User: The target is a bacterial ribonuclease P protein component: MKKQGFSQQERMLKRPDFLECFARGRKKNSANFIIFYQDRRIGHPRIGITVSKKVGNAVRRNRIKRLLREFFRLHKALFLPGVDYSVVVKKGCSLNSFSDVVRELAPLLLRMRKSGNFKKKVATC

The starting minibinder is: QERIDRRQAEAFVMYLQLLPDEQRAAFAAADAGLSPAERLRRQYRRFLRAVRAGQFDIDEFEVEGPFRLLAESVLEFFRSQ

The two are predicted to dock like this:
């Protein structure tokens, strides 16, 4: 087996064409979030959270990051192995509770799994 | 010649990720036939024009996760030129 987890993903990220592939990538919008996702083939799902400074001060931005990381941890079954997720929190975000995050993101992630754009090939590869 | 710092690299990654699909397709068509490195340099120049025109705020985002790794790759590319 030549599975090479993070090091293989890191080598791909250093190639100029990877930025175009990532930017061309799959994304889904909701009222407060944009979720980008990229098939990395290998490893556990991972989440990166980027918050616009226009959302609020550092305390509020950090609270939103914590709510999203908690969502990822508690609802990991919604996230596919081998996929990196990057969540952008839009300016104007008014979410303040964990239940708000779940209500917005869980249906979106479920639709992403059902739409076929994720393809069960990610799971079988 | 293109001196890029980490803030610029992070902002550039966000610019690329947030491009509307129509604009992304138009740039891909305009850049057809260019090497990946040449396309990246042209995209960076477009980014700088957008910042100068007030169409993108260079200071808006604190970038985490995969976007930070992409920004590191951007830094390495431009510093190796």
């Amino acid at each position: 087996m030549k599975k090479q987890g993070f090091s293989q993903q890191e080598r791909m990220l250093k190639r100029p064409d990877f930025l175009e592939c990532f930017a061309r990538g799959r994304k889904k919008n909701s009222a407060n979030f944009i979720i980008f996702y990229q098939d990395r083939r290998i490893g556990h799902p991972r989440i990166g959270i980027t918050v616009s400074k226009k959302v609020g001060n550092a305390v509020r931005r950090n609270r939103i990051k914590r709510l999203l990381r908690e969502f990822f941890r508690l609802h990991k079954a919604l996230f596919l192995p081998g996929v990196d997720y990057s969540v952008v929190v839009k300016k104007g975000c008014s979410l303040n509770s964990f239940s708000d995050v779940v209500r917005e993101l869980a249906p979106l992630l479920l639709r992403m799994r059902k739409s076929g754009n994720f393809k069960k090939k990610v799971a079988t590869c | 010649q293109e001196r890029i710092d980490r803030r610029q690299a992070e902002a550039f990654v966000m610019y690329l990720q947030l491009l509307p699909d129509e604009q992304r397709a138009a740039f891909a068509a305009a850049d057809a036939g260019l090497s990946p490195a040449e396309r990246l340099r042209r995209q960076y120049r477009r980014f700088l024009r957008a910042v100068r025109a007030g169409q993108f705020d260079i200071d808006e985002f604190e970038v985490e996760g995969p976007f930070r790794l992409l920004a590191e790759s951007v830094l390495e590319f431009f510093r190796s030129q």

Where does it sit?

Model: All structures and outcomes here are computed predictions, not measurements. The binder's strand and preceding loop run along target residues 49 to 54, with glutamates reaching the target's Lys54, Arg61, Lys65 and Arg69. Its helices cover a patch including target Pro16, Leu19, Phe22 and Phe36. Each mutant is compared with the reference, the best design so far.

User: What happens with binder valine 63 to phenylalanine and serine 73 to alanine?

Model: This mutant underperforms in silico. Ala73 rests against target Leu13 but loses serine's hydrogen bond to its backbone. Phe63 only grazes the target, and neighboring Glu64 loses its bonds to target Thr50 and Lys65.

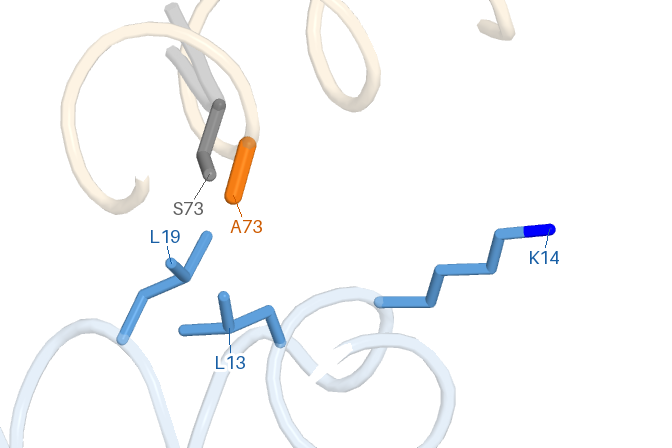
Serine 73 to alanine near target Leu13, with the old side chain gray, the new orange and target residues blue. In every panel, a dashed line is a polar contact in that particular model; the text goes by what most predictions agree on, which may be fewer bonds.

User: And phenylalanine 61 to glutamine with proline 66 to threonine?

Model: The calculation strongly disfavors it. Phe61 lies against target Thr50 and Ser52, and Pro66 against target Phe22 and Asp84. Neither replacement can be placed reliably, so contacts cannot explain the result.

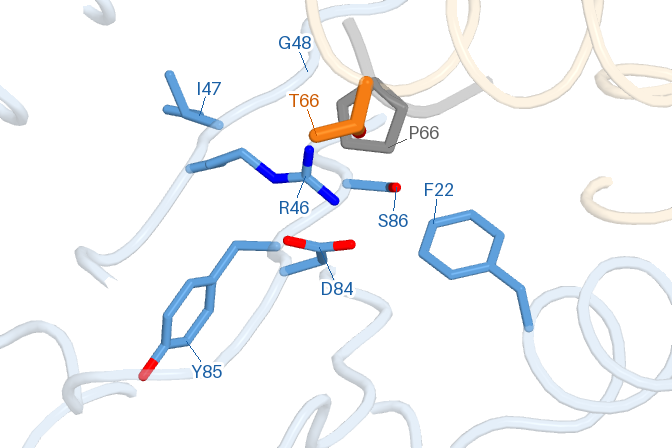
Proline 66 to threonine near target Phe22 and Asp84.

User: What about leucine 16 to isoleucine and leucine 40 to alanine?

Model: A weaker binder is expected. Ile16 gains contact with target Leu19 and Phe22, but the shorter Ala40 gives up packing against target Pro16, which may outweigh that gain.

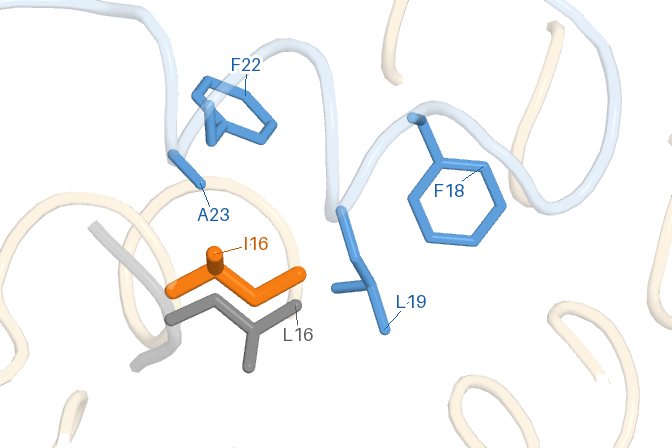
Leucine 16 to isoleucine near target Leu19 and Phe22.

User: Aspartate 59 to glutamine and phenylalanine 67 to lysine?

Model: They are predicted to destabilize the complex. Gln59 adds a backbone hydrogen bond with target Lys53. Lys67 bonds to target Ser86 but abandons target Phe22 and Phe36, and its charge may suit that largely nonpolar patch poorly.

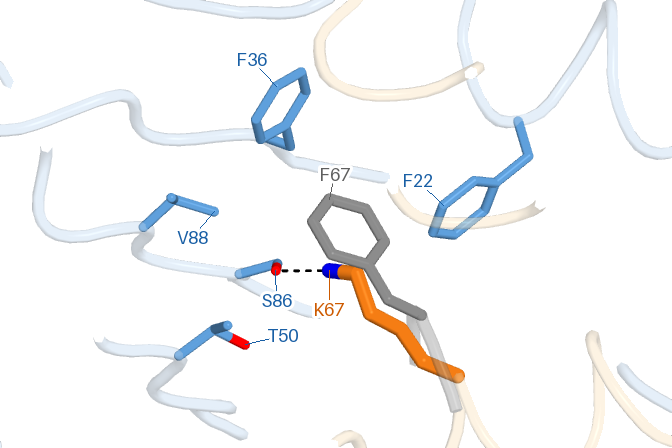
Phenylalanine 67 to lysine near target Phe22, Phe36 and Ser86.

User: Leucine 16 to isoleucine with glutamine 17 to leucine?

Model: This mutant outperforms in silico and becomes the reference. Ile16 reaches target Leu19. Leu17 meets the same target residues as glutamine, Phe22, Ala23 and Phe36, probably matching their hydrophobic surface better. Neither substitution is tested alone.

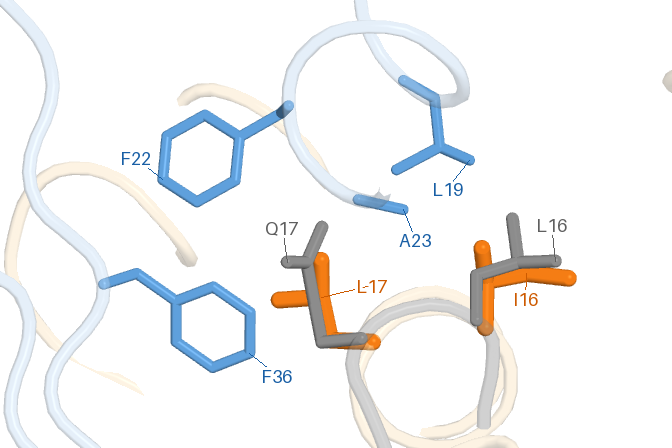
Glutamine 17 to leucine and leucine 16 to isoleucine near target Leu19 and Phe36.

User: How do alanine 37 to leucine and valine 63 to leucine fare?

Model: They are predicted to be tolerated, with no clear gain, so the reference stays. Leu37 covers target Pro16 more fully, while Leu63, like valine, only brushes target Thr50.

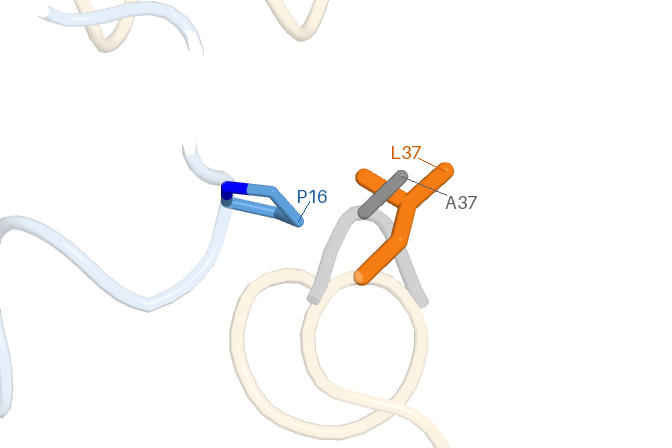
Alanine 37 to leucine near target Pro16.

User: Arginine 24 to alanine and proline 66 to leucine?

Model: The calculation favors this pair, and both carry forward. Ala24 removes a positive charge near target Lys27, plausibly easing repulsion. Leu66 keeps proline's contact with target Phe22 and adds target Gln9.

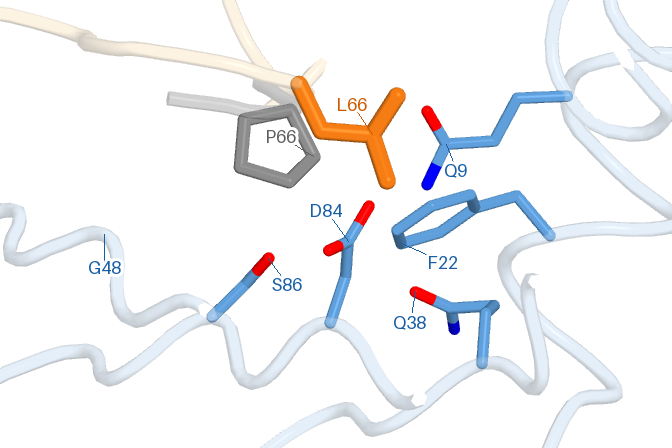
Proline 66 to leucine near target Gln9 and Phe22.

User: What of valine 63 to phenylalanine with glutamate 64 to aspartate?

Model: A much weaker binder is expected. Phe63 hardly engages target Thr50. Asp64 swaps a salt bridge with target Lys65 for one with Arg69 and hydrogen-bonds to the target's Ile49 backbone. These contacts do not readily explain so large a drop.

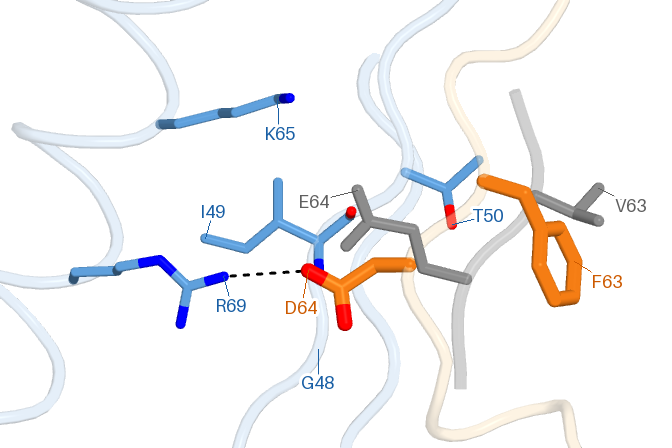
Glutamate 64 to aspartate and valine 63 to phenylalanine near target Thr50, Lys65 and Arg69.

User: Leucine 40 to valine and glutamate 60 to valine?

Model: Together they are predicted to be severely damaging. Val40 loses leucine's packing against target Phe18 and Leu19. Val60 retains backbone pairing with target Lys53, but lacks the carboxylate that binds target Ser52 and Lys54.

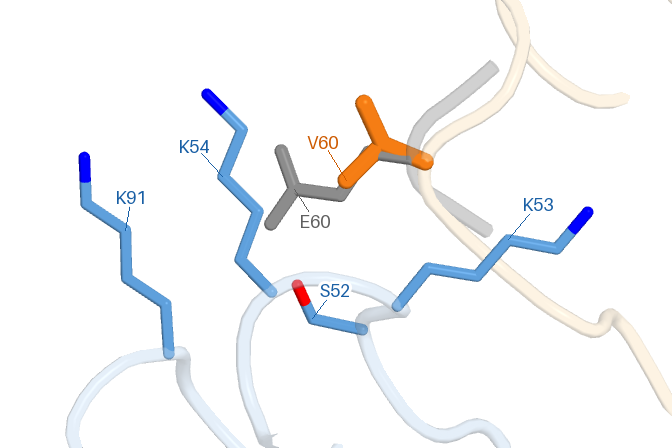
Glutamate 60 to valine near target Ser52 and Lys54.

User: And methionine 14 to isoleucine with glutamate 60 to tyrosine?

Model: This mutant underperforms badly in silico. Ile14 loses methionine's close fit against target Thr50 and Val88. Tyr60 merely skims the target, without glutamate's hydrogen bonds or salt bridge.

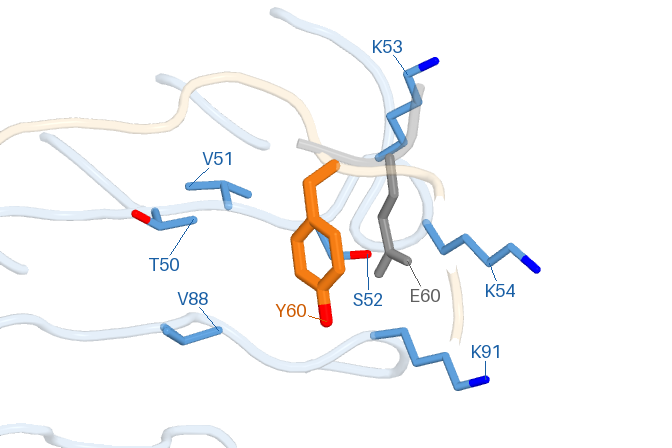
Glutamate 60 to tyrosine near target Ser52, Lys53 and Lys54.

User: Leucine 17 to arginine and phenylalanine 67 to leucine?

Model: They are predicted to destabilize the complex greatly. Arg17 loses target Ala23 and brings charge beside target Phe22 and Phe36. Leu67 keeps only target Ser86 from phenylalanine's broad footprint, with no hydrogen bonding to compensate.

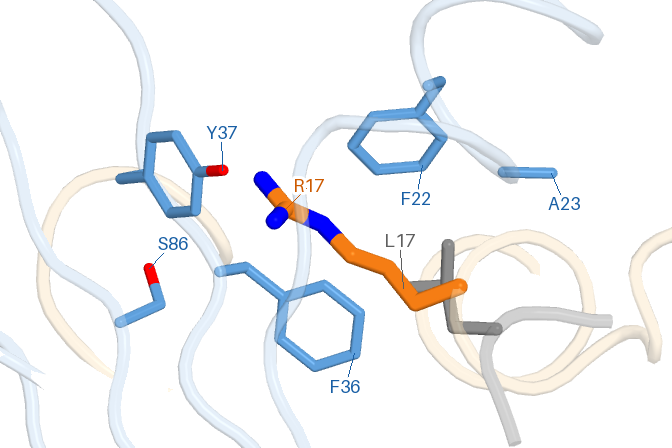
Leucine 17 to arginine near target Phe22, Ala23 and Phe36.

User: What about leucine 19 to isoleucine and leucine 66 to methionine?

Model: The calculation is essentially indifferent, and the reference stands. Binder residue 19 goes from marginal contact to nothing steady, while Met66 keeps target Gln9 and Phe22 and adds Leu13.

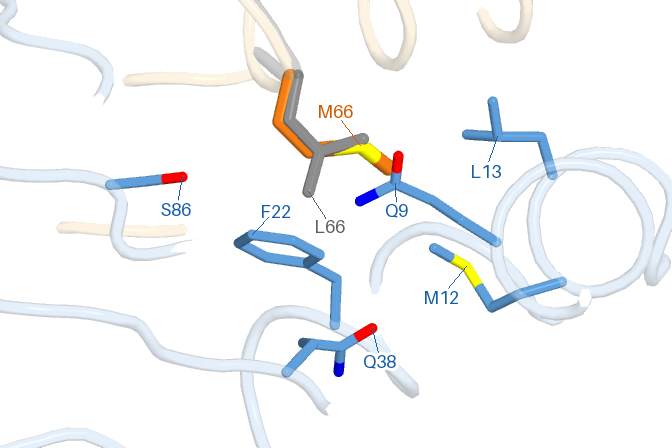
Leucine 66 to methionine near target Gln9, Leu13 and Phe22.

User: Valine 63 to leucine with phenylalanine 67 to asparagine?

Model: The pair is predicted to be advantageous and gives the new reference. Leu63 now sits against target Thr50. Asn67 trades aromatic packing for hydrogen bonds to target Thr50 and Ser86, whose hydroxyls may suit a small amide. Elsewhere, binder residues 16, 17 and 19 gain backbone hydrogen bonds with target Arg24, so the benefit may extend beyond either substitution's own contacts.

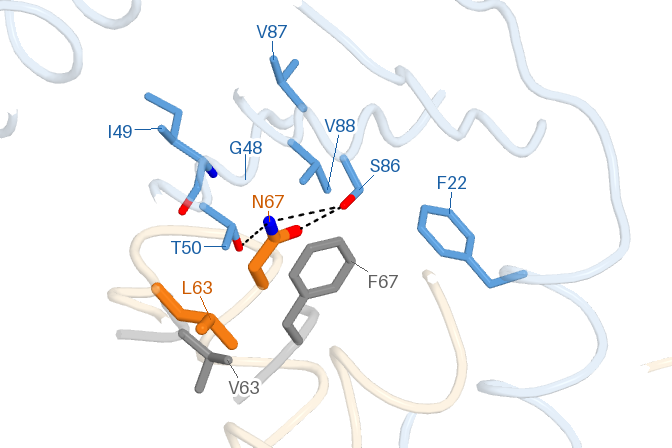
Phenylalanine 67 to asparagine and valine 63 to leucine near target Thr50 and Ser86.

User: Leucine 63 to alanine and leucine 66 to tyrosine?

Model: This mutant is heavily disfavored by the calculation. Ala63 largely withdraws from target Thr50. Tyr66 keeps the reference's backbone pairing with target Ile47 but exchanges target Tyr85 for Phe22 and Arg46. Lost packing or added bulk could be responsible.

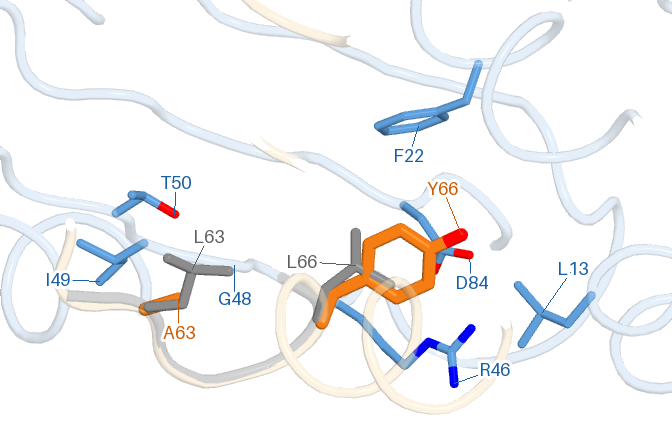
Leucine 66 to tyrosine and leucine 63 to alanine near target Phe22, Arg46 and Thr50.

User: How about leucine 19 to aspartate and leucine 70 to tyrosine?

Model: It is expected to bind far more weakly. Asp19 shifts its backbone hydrogen bond from target Arg24 to Lys27, and binder Ile16 loses target Leu19 and Arg24. Those losses may outweigh Tyr70's new hydrogen bond to target Gln38.

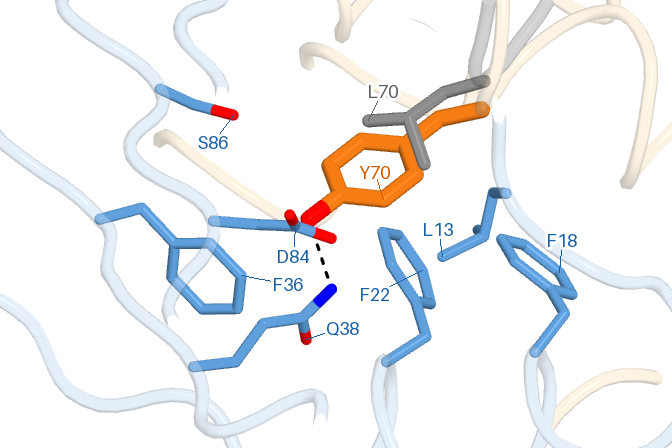
Leucine 70 to tyrosine near target Phe18, Phe22 and Gln38.

User: Phenylalanine 61 to methionine and glutamate 64 to aspartate?

Model: In silico, this underperforms by a wide margin. Met61 keeps phenylalanine's partners. Asp64 retains the reference's salt bridge with target Arg69 but loses packing against target Ile49 and Lys65, perhaps because it is shorter.

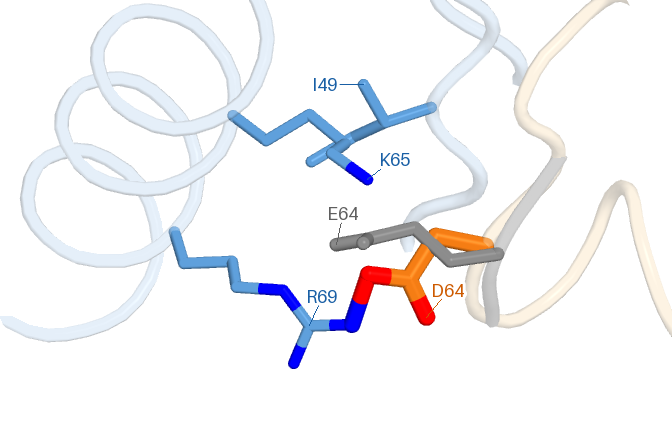
Glutamate 64 to aspartate near target Ile49, Lys65 and Arg69.

User: Alanine 24 to aspartate with glutamate 64 to valine?

Model: Substantial destabilization is predicted. Asp24 forms a salt bridge with target Arg24 but approaches the like-charged target Glu20. Val64 preserves backbone pairing with target Ile49 yet forfeits the salt bridge to target Arg69.

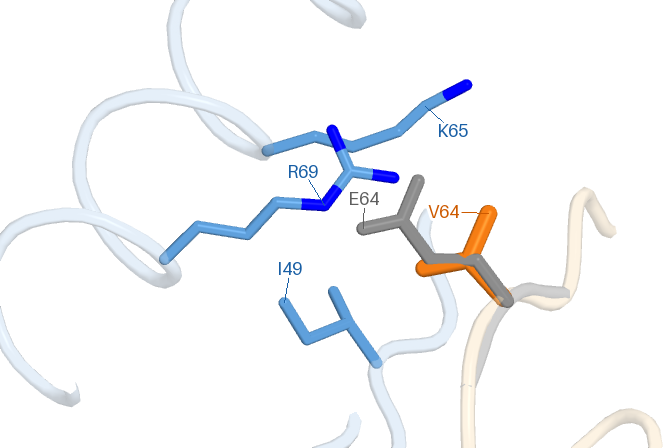
Glutamate 64 to valine near target Ile49 and Arg69.

User: And isoleucine 16 to leucine with asparagine 67 to valine?

Model: They are predicted to be highly damaging. Val67 cannot make asparagine's hydrogen bonds to target Thr50 and Ser86. Leu16 keeps target Leu19 but loses its backbone bond to target Arg24, and the binder shifts position.

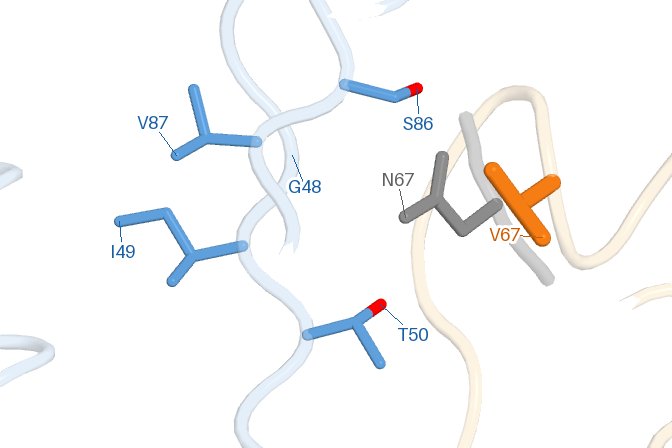
Asparagine 67 to valine near target Thr50 and Ser86.

User: Aspartate 59 to glutamate and leucine 63 to aspartate?

Model: The calculation sharply disfavors them. Glu59 keeps the backbone bond with target Lys53. Asp63 adds a hydrogen bond to target Thr50, possibly too little to repay shielding a charge from water. The backbone bonds to target Arg24 also disappear.

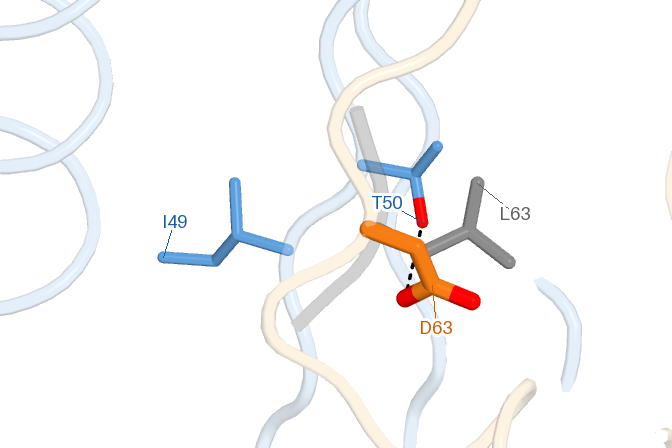
Leucine 63 to aspartate near target Ile49 and Thr50.

User: Which design is best overall?

Model: The one carrying Ile16, Leu17, Ala24, Leu63, Leu66 and Asn67 is expected to be a much stronger binder than the start, and its interface is confidently predicted.

Its sequence is: QERIDRRQAEAFVMYILLLPDEQAAAFAAADAGLSPAERLRRQYRRFLRAVRAGQFDIDEFELEGLNRLLAESVLEFFRSQ

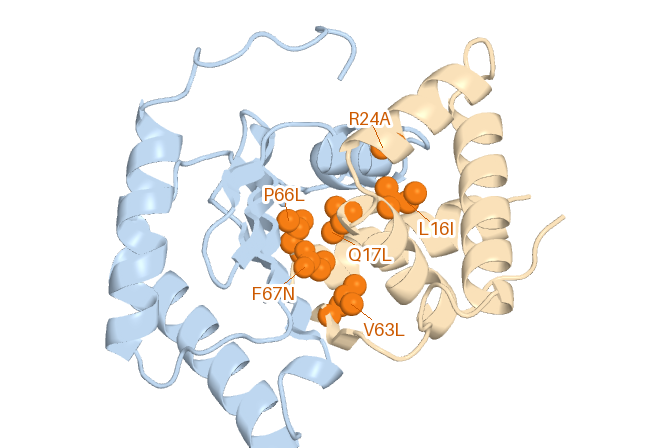
The final complex, with the target pale blue, the binder pale orange and side chains differing from the start as orange spheres.

User: What does this target want from a binder?

Model: Substitutions come in pairs, so individual preferences are inferences. The predictions favor a binder segment that pairs with the target's backbone and presents Glu60, Glu62 and Glu64 to its lysines and arginines. They favor hydrophobic Met14, Phe61 and Leu63 around target Thr50, and a small neutral amide at binder position 67 to hydrogen-bond with target Thr50 and Ser86.

Nonpolar side chains at binder positions 16, 17, 40 and 70 suit the surface from target Pro16 to Ala23, with the binder's backbone engaging target Arg24. Binder position 66 accepts leucine or methionine, and position 24 appears best small and uncharged.

The predictions argue against shortening Glu64, removing the acid at binder position 60 or 64, shrinking Leu40, and placing charge at binder position 17, 63 or 67.